Side-chain replacements in a minibinder against a carbohydrate-binding protein

The target was a carbohydrate-binding protein from Nostocales.

Target sequence: MTISQTTVEEISNEMPTGEMEPQDASRRMPYPPPTPYPMMGAASLGDMPTFAMDGENLGGYSQYGVAASSRPENQLDIFTIGKDSAMYYKKCDRSVWSDWERLGGFCISAPVAVSRRENRIDTFVIGGDRSVYYKYWNGSTWSDWLNLGGYSQFGVAAAAWGEHRLDLFIVNWDGAIYQKFWDGLIWSDWEKLGGYCISTPAAVSWGLNRIDIFALGSDRAVYQNYWNGSSWVGWEKLGGYSQYGVAAASGIENRLDIYIIARNGAVYQKYWDGSNWVGWNNLGGYSIAAPAAVASAPNRVDTFVLGSDRAVYHKWYGIAD

Starting binder: VDGMTDDEMAEEIKKLYNRLEELALESPEKDKAVKEFFRKLFGSGADIKEKLELHIEEVEKLE

Structure prediction before any mutation:
């Protein structure tokens, strides 16, 4: 038996290579085309959520992927970008969905939303100048639109590890992820985090001092990096293949759920159970854009996709321990 | 006034946006004008298609 003292398996900090600097980067953000009717893919899956419900058609029209956030007492908030490129909002309160409300803006990406305390919703999107725009619900009214700067090739990701902390992530023209955060008092500058990403990343936090980001590399596989309270630990390949972006949800410490859209349009899930990554699990369905996911309770994830009609479809899944 | 479907309206707005991006590549002055337009547009209301069309005409006249 040979033991190498110098051989330590380290998680690679490198994203796959083989991309070129974007030429004509101002043209790299076209509206997504409709995807073809999917081919059936059968996969052997590990343990699945205890139950799943059929997709509910919430109507609407979206040019891009959906965003979702959750507030206490099973409140869900979803956001789309309508035919006029403005942001639209729909909420569920006690199983009753509102009508769509226009929030305005001129948006060229899928939005993102988080809730960092009761009666607070923070939404972000990329505007026509490719900078990040911010609008929030304060419990009574929606704020005006605020410009947070930056320059994004794609969309924006957001996570909140607590009431006083927001972290945003974009992919700049160099393909690297840049981060800006709210510390309870001020917004930081946009700072380069690194990596190489070909779509909007996903970000999630299961608690104080923890942020996970998920990105598609040039091979369209999912890579993970996380903040452990002291440092970003480096990129680890989780595999898979997504034709769109990636979504993430976390409802409790030590649980992460990620979602991708396979080449056939079906939703696939991989999850962290506290010790191992489990998946990829075929959840079925069909989406023409990146999914949205939010943990509305410790043992529940709600997902949203766009059907071929560009309407929003909703499913939710219970999570067994 | 038209009878455009949702898809047709979205596609028309995308075409107008792409034209503005093309114009922004032609010079720093055009780039600045287009970016400032989108900053201001974010707070405005209806008639997005008409506003885009008018701005394209304005930018085409710049150096």
């Amino acid at each position: 038996m040979t033991i190498s003292q110098t051989t330590v398996e380290e998680i690679s900090n490198e994203m796959p290579t083989g991309e070129m600097e974007p030429q004509d980067a101002s043209r790299r953000m076209p509206y997504p085309p409709p995807t073809p009717y999917p081919m059936m893919g059968a996969a052997s899956l590990g343990d699945m959520p205890t139950f799943a419900m059929d997709g509910e058609n919430l109507g609407g029209y979206s040019q891009y992927g959906v965003a979702a956030s959750s507030r206490p007492e099973n409140q869900l908030d979803i956001f789309t970008i309508g035919k006029d490129s403005a942001m639209y909002y729909k909420k569920c309160d006690r199983s009753v969905w509102s009508d769509w409300e226009r929030l305005g803006g001129f948006c060229i990406s899928a939005p993102v939303a988080v809730s960092r305390r009761e009666n607070r919703i923070d939404t972000f999107v990329i505007g026509g100048d490719r900078s990040v725009y911010y609008k929030y619900w304060n419990g009574s009214t929606w704020s005006d639109w605020l410009n947070l700067g930056g320059y994004s090739q794609f969309g924006v990701a957001a996570a909140a590890w607590g009431e006083h902390r927001l972290d945003l992530f974009i992919v700049n023209w160099d393909g690297a992820i840049y981060q800006k955060f709210w510390d309870g008092l001020i917004w930081s500058d946009w700072e380069k985090l690194g990596g190489y990403c070909i779509s909007t990343p996903a970000a999630v936090s299961w608690g104080l001092n923890r942020i996970d980001i998920f990105a598609l590399g040039s091979d369209r596989a999912v890579y993970q990096n996380y903040w452990n309270g002291s440092s970003w630990v480096g990129w680890e390949k989780l595999g898979g293949y997504s034709q769109y972006g990636v979504a993430a949800a976390s409802g409790i410490e030590n649980r992460l759920d990620i979602y991708i859209i396979a080449r056939n349009g079906a939703v696939y899930q991989k999850y962290w159970d506290g010790s191992n990554w489990v998946g990829w699990n075929n959840l079925g369905g069909y989406s023409i854009a990146a999914p949205a996911a939010v943990a509305s309770a410790p043992n529940r994830v709600d997902t949203f996709v766009l059907g071929s009609d560009r309407a929003v479809y909703h499913k939710w899944y219970g999570i067994a321990d | 006034v038209d009878g455009m479907t949702d898809d047709e309206m979205a596609e028309e707005i995308k075409k107008l946006y792409n034209r503005l991006e093309e114009l922004a590549l032609e010079s720093p002055e055009k780039d600045k004008a287009v970016k400032e337009f989108f900053r201001k547009l974010f707070g405005s209301g209806a008639d997005i298609k008409e506003k885009l069309e008018l701005h394209i005409e304005e930018v085409e006249k710049l150096e």

All structures and binding outcomes described here were computed rather than measured.

Step 1. Placed in the starting binder, p.Tyr17His and p.Glu60Lys were predicted to favour binding, and the variant became the incumbent. On helix 1, His17 kept tyrosine's hydrogen bond to the backbone of target Gly128 and its packing against Ile108, but made less contact with Phe106. The binder shifted, so that its Asp7 replaced Asp6 in a salt bridge with target Lys83 and its Ala46 backbone hydrogen-bonded to target Arg102. Position 60, on helix 3, made no lasting contact, although neither replacement was tested alone.

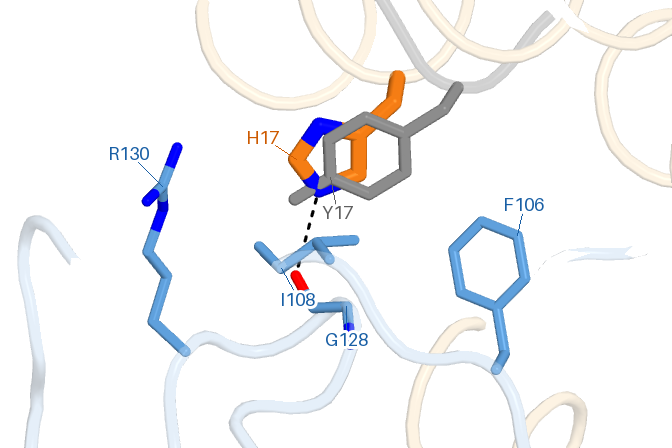
The p.Tyr17His site, with the old side chain gray, the new one orange, and target Phe106, Ile108, Gly128 and Arg130 blue. These views use one predicted model apiece and draw its polar contacts as dashes; the discussion ignores those that don't recur across predictions.

Step 2. Carrying p.Asp6Gly, p.Ala10Gly and p.Lys35Arg, the binder formed a weaker predicted interaction than the incumbent. Ala10 had rested against target Lys83, which glycine only grazed, while positions 6 and 35 stayed peripheral. Two flexible glycines may also have destabilised helix 1.

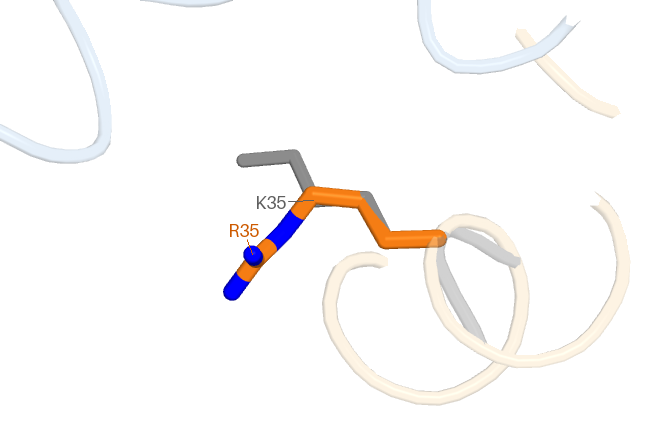
The p.Lys35Arg site, with the old binder overlaid on the new pose and no target residue near enough to draw.

Step 3. The p.His17Val change was predicted to hurt binding severely. No reliable pose emerged. Valine, short and branched, has no side-chain donor for the hydrogen bond to target Gly128, which plausibly contributed.

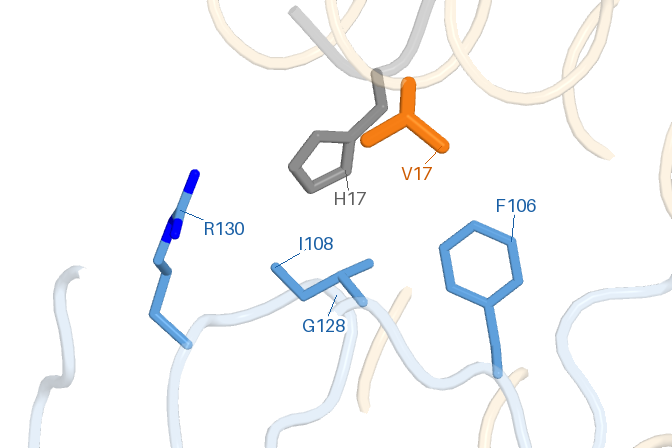
The p.His17Val replacement on the earlier pose, beside target Phe106, Ile108, Gly128 and Arg130.

Step 4. Against the target, p.Glu21Ala with p.Lys51Glu made for a far worse predicted binder. Alanine removed the salt bridge from binder Glu21 to target Arg130. On helix 3, Lys51 had hydrogen-bonded to the backbones of target Asp84 and Gly105 and lain against Phe106, whereas Glu51 held no contact in the shifted pose. Although nearby target Arg102 might seem to invite an acid, glutamate cannot donate hydrogen bonds to backbone carbonyls. Either replacement could have caused the decline.

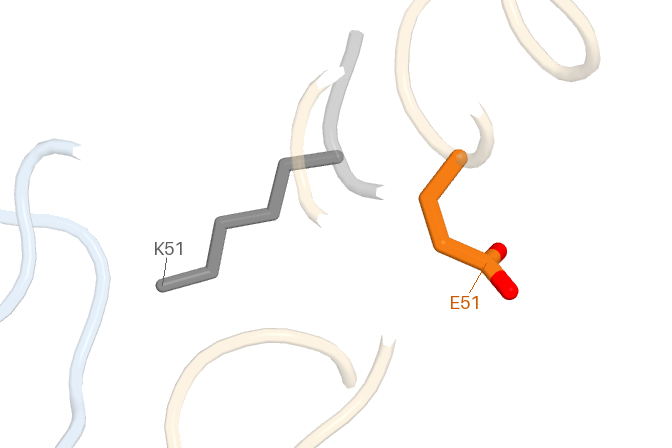
The p.Lys51Glu site, with the old binder overlaid on the new pose and no target residue within drawing range.

Step 5. The computed consequence of p.Phe38Met, p.Arg39Lys and p.Lys51Glu was greatly weakened binding. On helix 2, Met38 kept phenylalanine's contacts with target Phe106, Gly128 and Asp129, but Lys39 did not retain arginine's salt bridge to Asp129. Position 51 again disengaged and the pose moved as in step 4, casting suspicion on the shared p.Lys51Glu without isolating it.

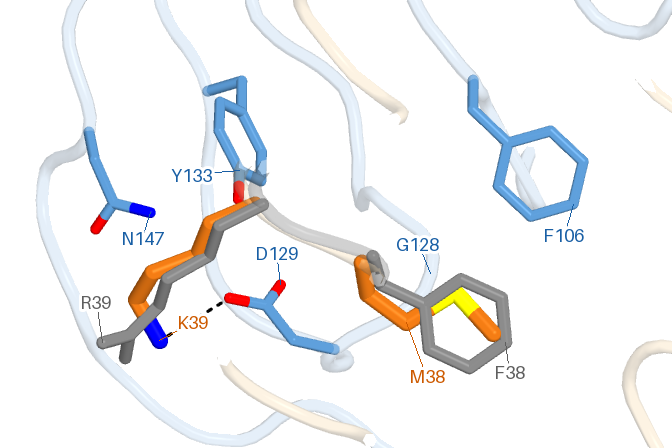
The p.Phe38Met and p.Arg39Lys replacements, with target Phe106, Gly128, Asp129, Tyr133 and Asn147.

Step 6. With p.Ala10Leu, p.Lys14Glu and p.Phe42Met, the modelled interaction was strongly disfavoured. Leu10 gained contact with target Tyr61 and Gln63, but Glu14 lost lysine's hydrogen bond to Gln63, and the binder shifted. On helix 2, Phe42 had occupied a pocket formed by target Gly105, Phe106, Cys107, Val125, Gly127, Tyr133 and Trp145. Methionine still reached Gly105 and the aromatic residues. The loss could not be assigned to any one replacement.

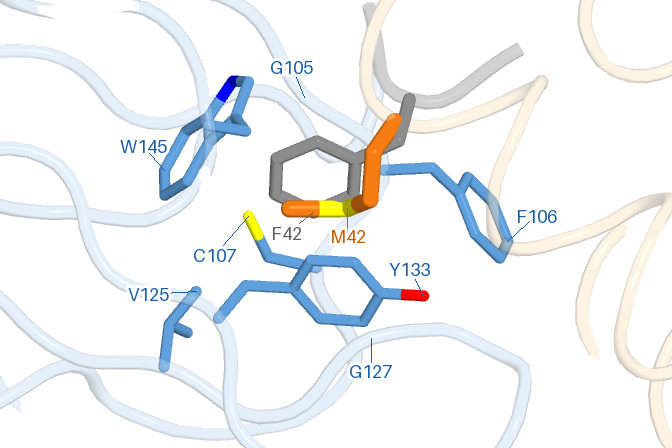
The p.Phe42Met replacement among target residues including Phe106, Val125, Tyr133 and Trp145.

Step 7. Placed in the incumbent, p.Phe42Gly seemed highly unfavourable to predicted binding. The binder could not be positioned with confidence. Removing the side chain presumably emptied the hydrophobic pocket and may have loosened helix 2.

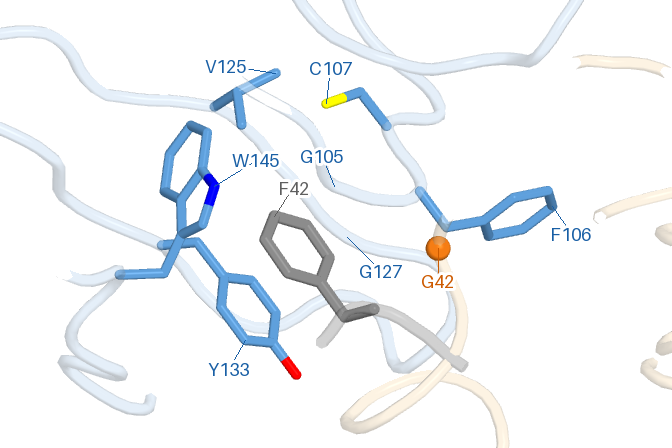
The p.Phe42Gly replacement on the earlier pose, facing target Phe106, Val125, Tyr133 and Trp145.

Step 8. Carrying p.His17Phe, p.Phe38Trp and p.Phe42Tyr, the binder was expected to interact far more weakly than the incumbent. Without a dependable pose, the reasons could only be inferred. Phe17 lacked a donor for target Gly128, Trp38 added bulk beside target Phe106, and Tyr42 brought a hydroxyl to a largely nonpolar pocket.

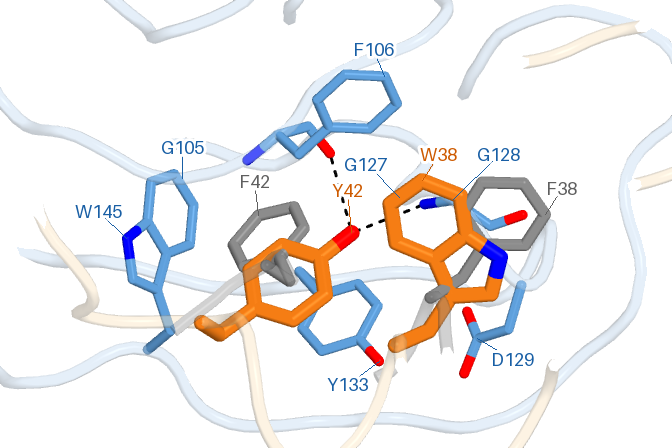
The p.Phe42Tyr and p.Phe38Trp replacements near target Phe106, Asp129, Tyr133 and Trp145.

Step 9. The combined p.Lys14His, p.Glu21Asp and p.Phe38Ser change hurt computed binding badly. In a shifted pose, His14 kept the hydrogen bond to target Gln63 and reached target Tyr37 and Pro38, while Asp21 preserved the salt bridge to Arg130. Binder Ser38, however, no longer touched target Phe106. That loss of hydrophobic cover may have outweighed the added contacts.

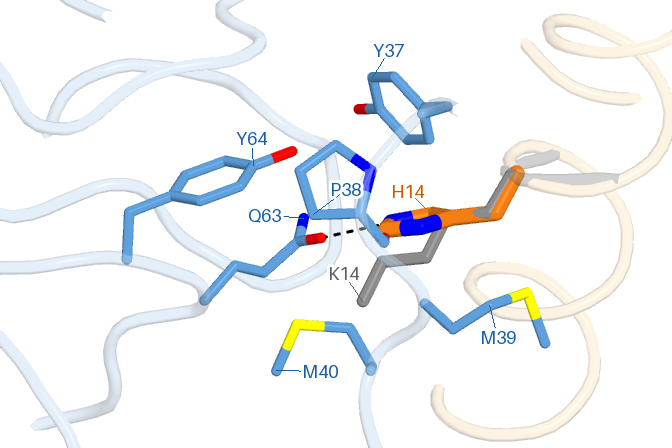
The p.Lys14His site, with the old binder overlaid on the new pose, near target Tyr37, Pro38 and Gln63.

Step 10. Against the target, p.Asp6Glu made for an essentially unchanged binder in the prediction, and it was not retained. Both acids merely brushed target Lys83, so the extra methylene apparently offered little at this edge of the interface.

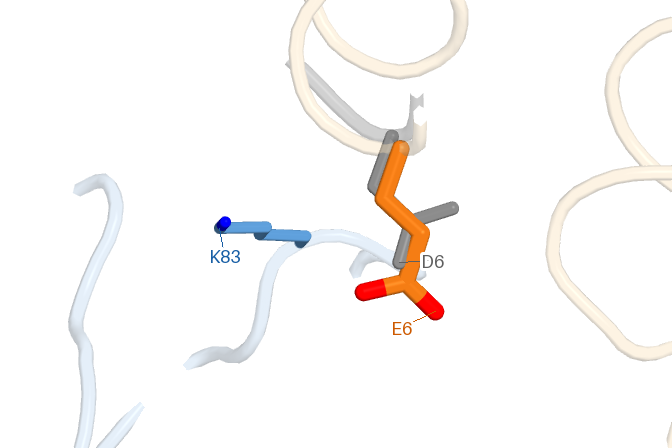
The p.Asp6Glu replacement beside target Lys83.

Step 11. The predicted consequence of p.Lys40Glu and p.Phe42Ala was much weaker binding. Position 40 had no stable target contact before or after. The binder shifted, and Ala42 touched target Tyr133 and Trp145 while its backbone hydrogen-bonded to Gly105 and Trp145. Its packing against Phe106, Cys107, Val125 and Gly127 was gone, suggesting, alongside step 7, that the pocket needed a substantial side chain.

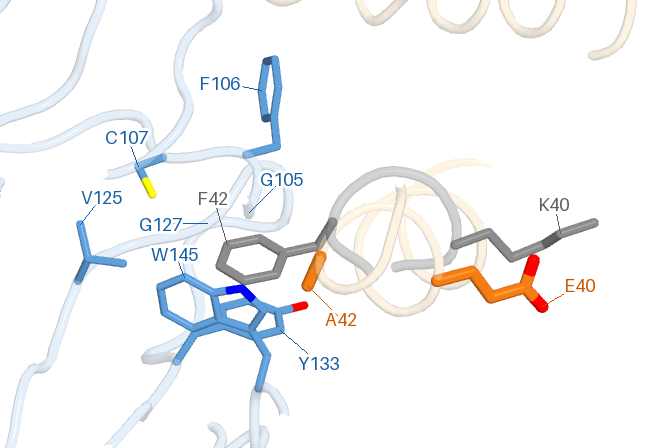
The p.Phe42Ala and p.Lys40Glu replacements, with target Gly105, Phe106, Tyr133 and Trp145.

Step 12. With p.Phe38Leu, the modelled interaction was favoured, and this variant became the incumbent. Leucine retained the contacts with target Phe106, Gly128 and Asp129, and binder His17 now also packed against Phe106. A smaller but still hydrophobic side chain may have let neighbouring residues settle more closely around that ring.

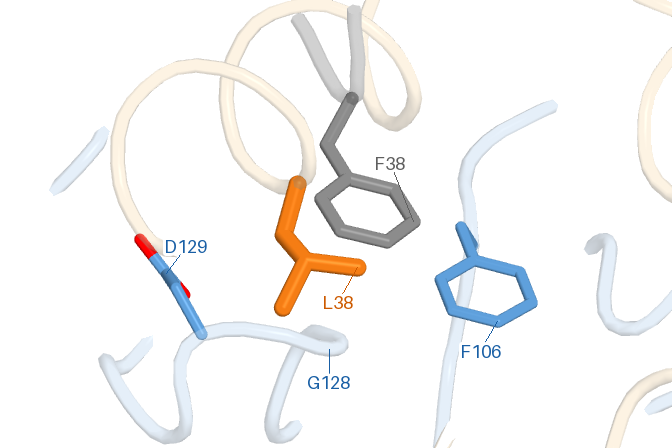
The p.Phe38Leu replacement with target Phe106, Gly128 and Asp129.

Step 13. Placed in the new incumbent, p.Asp6Glu, p.His17Leu and p.Phe42Met appeared very unfavourable to computed binding. No trustworthy pose was obtained. Glu6 had been neutral alone and Met42 had reached the pocket in step 6. Leu17 was thus a plausible cause, since, like valine and phenylalanine, it could not supply the hydrogen bond to target Gly128.

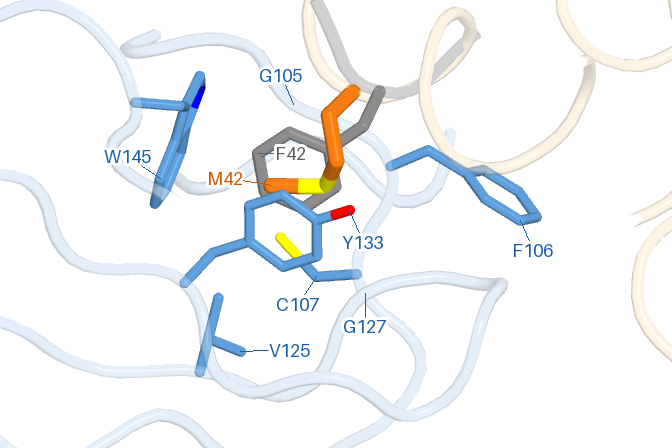
The p.Phe42Met replacement near target Phe106, Cys107, Tyr133 and Trp145.

Step 14. Carrying p.Asp31Met, p.Arg39Lys and p.His55Leu, the binder formed a stronger predicted interaction than the incumbent, and all three replacements were kept. Position 31, on helix 2, still made no lasting contact. Lys39 only skimmed target Asp129, Tyr133 and Asn147, as Arg39 had by this stage. On helix 3, Leu55 lay against target Phe106 just as histidine had. A nonpolar partner may have suited that ring better, but the contacts did not explain the gain.

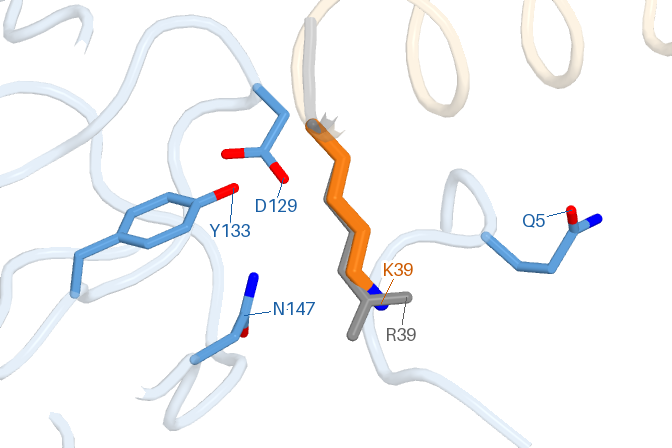
The p.Arg39Lys replacement with target Gln5, Asp129, Tyr133 and Asn147.

Step 15. The paired p.Leu38Ile and p.Phe42Arg change was predicted to hurt binding greatly. The binder's placement became uncertain. Burying arginine's charge in the hydrophobic pocket was probably costly, and isoleucine's branching near the backbone may have disturbed the fit against target Phe106.

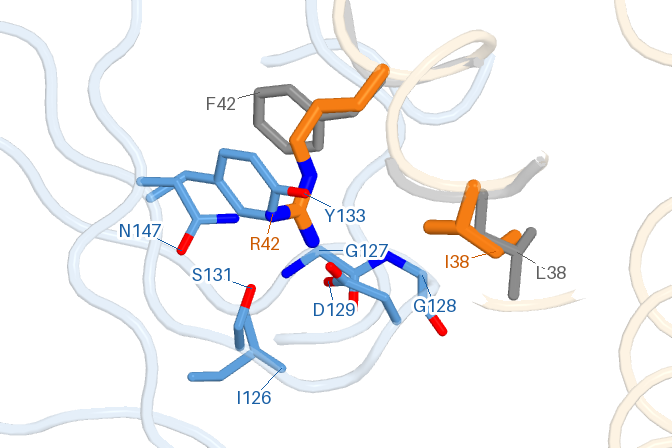
The p.Phe42Arg and p.Leu38Ile replacements on the earlier pose, near target Gly127, Gly128, Asp129 and Tyr133.

Step 16. Against the target, p.Phe42Met alone made for a binder of about the same predicted strength, and the incumbent stayed. Methionine gave up contact with target Cys107, Val125 and Gly127 but kept Gly105, Phe106, Tyr133 and Trp145. A long nonpolar side chain apparently sufficed here. This pointed to the accompanying replacements as the likelier causes in steps 6 and 13, although those backgrounds differed.

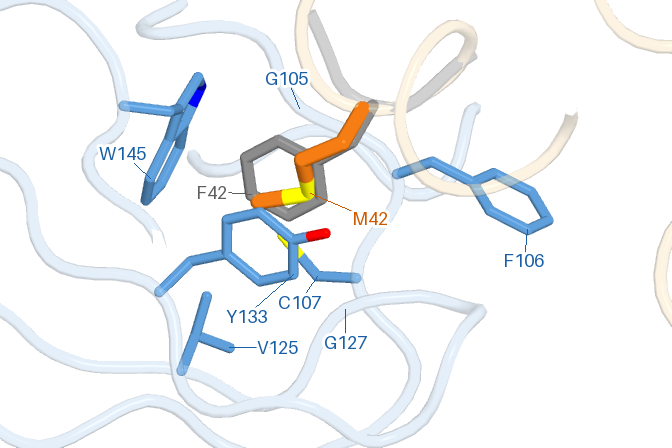
The p.Phe42Met site, with the old binder overlaid on the new pose, among target Gly105, Phe106, Tyr133 and Trp145.

The best design was that of step 14, predicted to bind far better than the start and with a confidently modelled interface. It carried p.Tyr17His, p.Asp31Met, p.Phe38Leu, p.Arg39Lys, p.His55Leu and p.Glu60Lys.

Final binder: VDGMTDDEMAEEIKKLHNRLEELALESPEKMKAVKEFLKKLFGSGADIKEKLELLIEEVKKLE

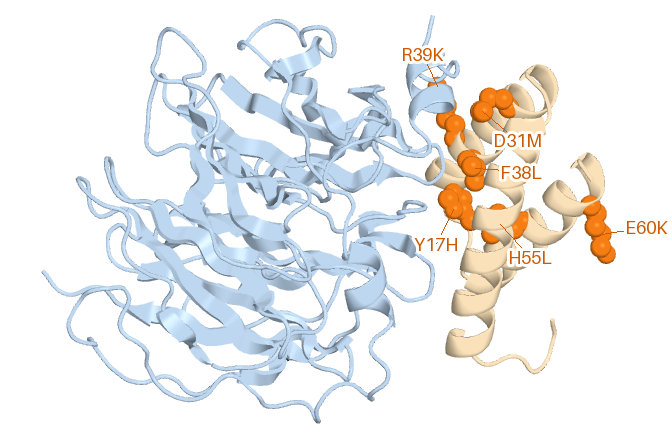
The final complex, with the target pale blue, the binder pale orange and side chains that differ from the start as orange spheres.

Overall, the predictions favoured a mostly nonpolar enclosure for target Phe106, built from binder Ile13, His17, Leu38, Leu41, Phe42, Lys51 and Leu55. Position 42 called for a large hydrophobic side chain, either phenylalanine or methionine, against target Tyr133 and Trp145. Leucine was preferred to phenylalanine at 38. At 17, histidine combined packing with a hydrogen bond to target Gly128.

Around this core, the favoured design kept polar links from binder Asp7 to target Lys83, Lys14 to Gln63, Glu21 to Arg130, and Lys51 to the backbones of Asp84 and Gly105, though none was tested singly. The predictions argued directly against valine at 17 and glycine at 42. Less directly, through combined replacements, they argued against other nonpolar residues at 17, serine at 38, alanine or arginine at 42, glutamate at 51 and glycines within helix 1.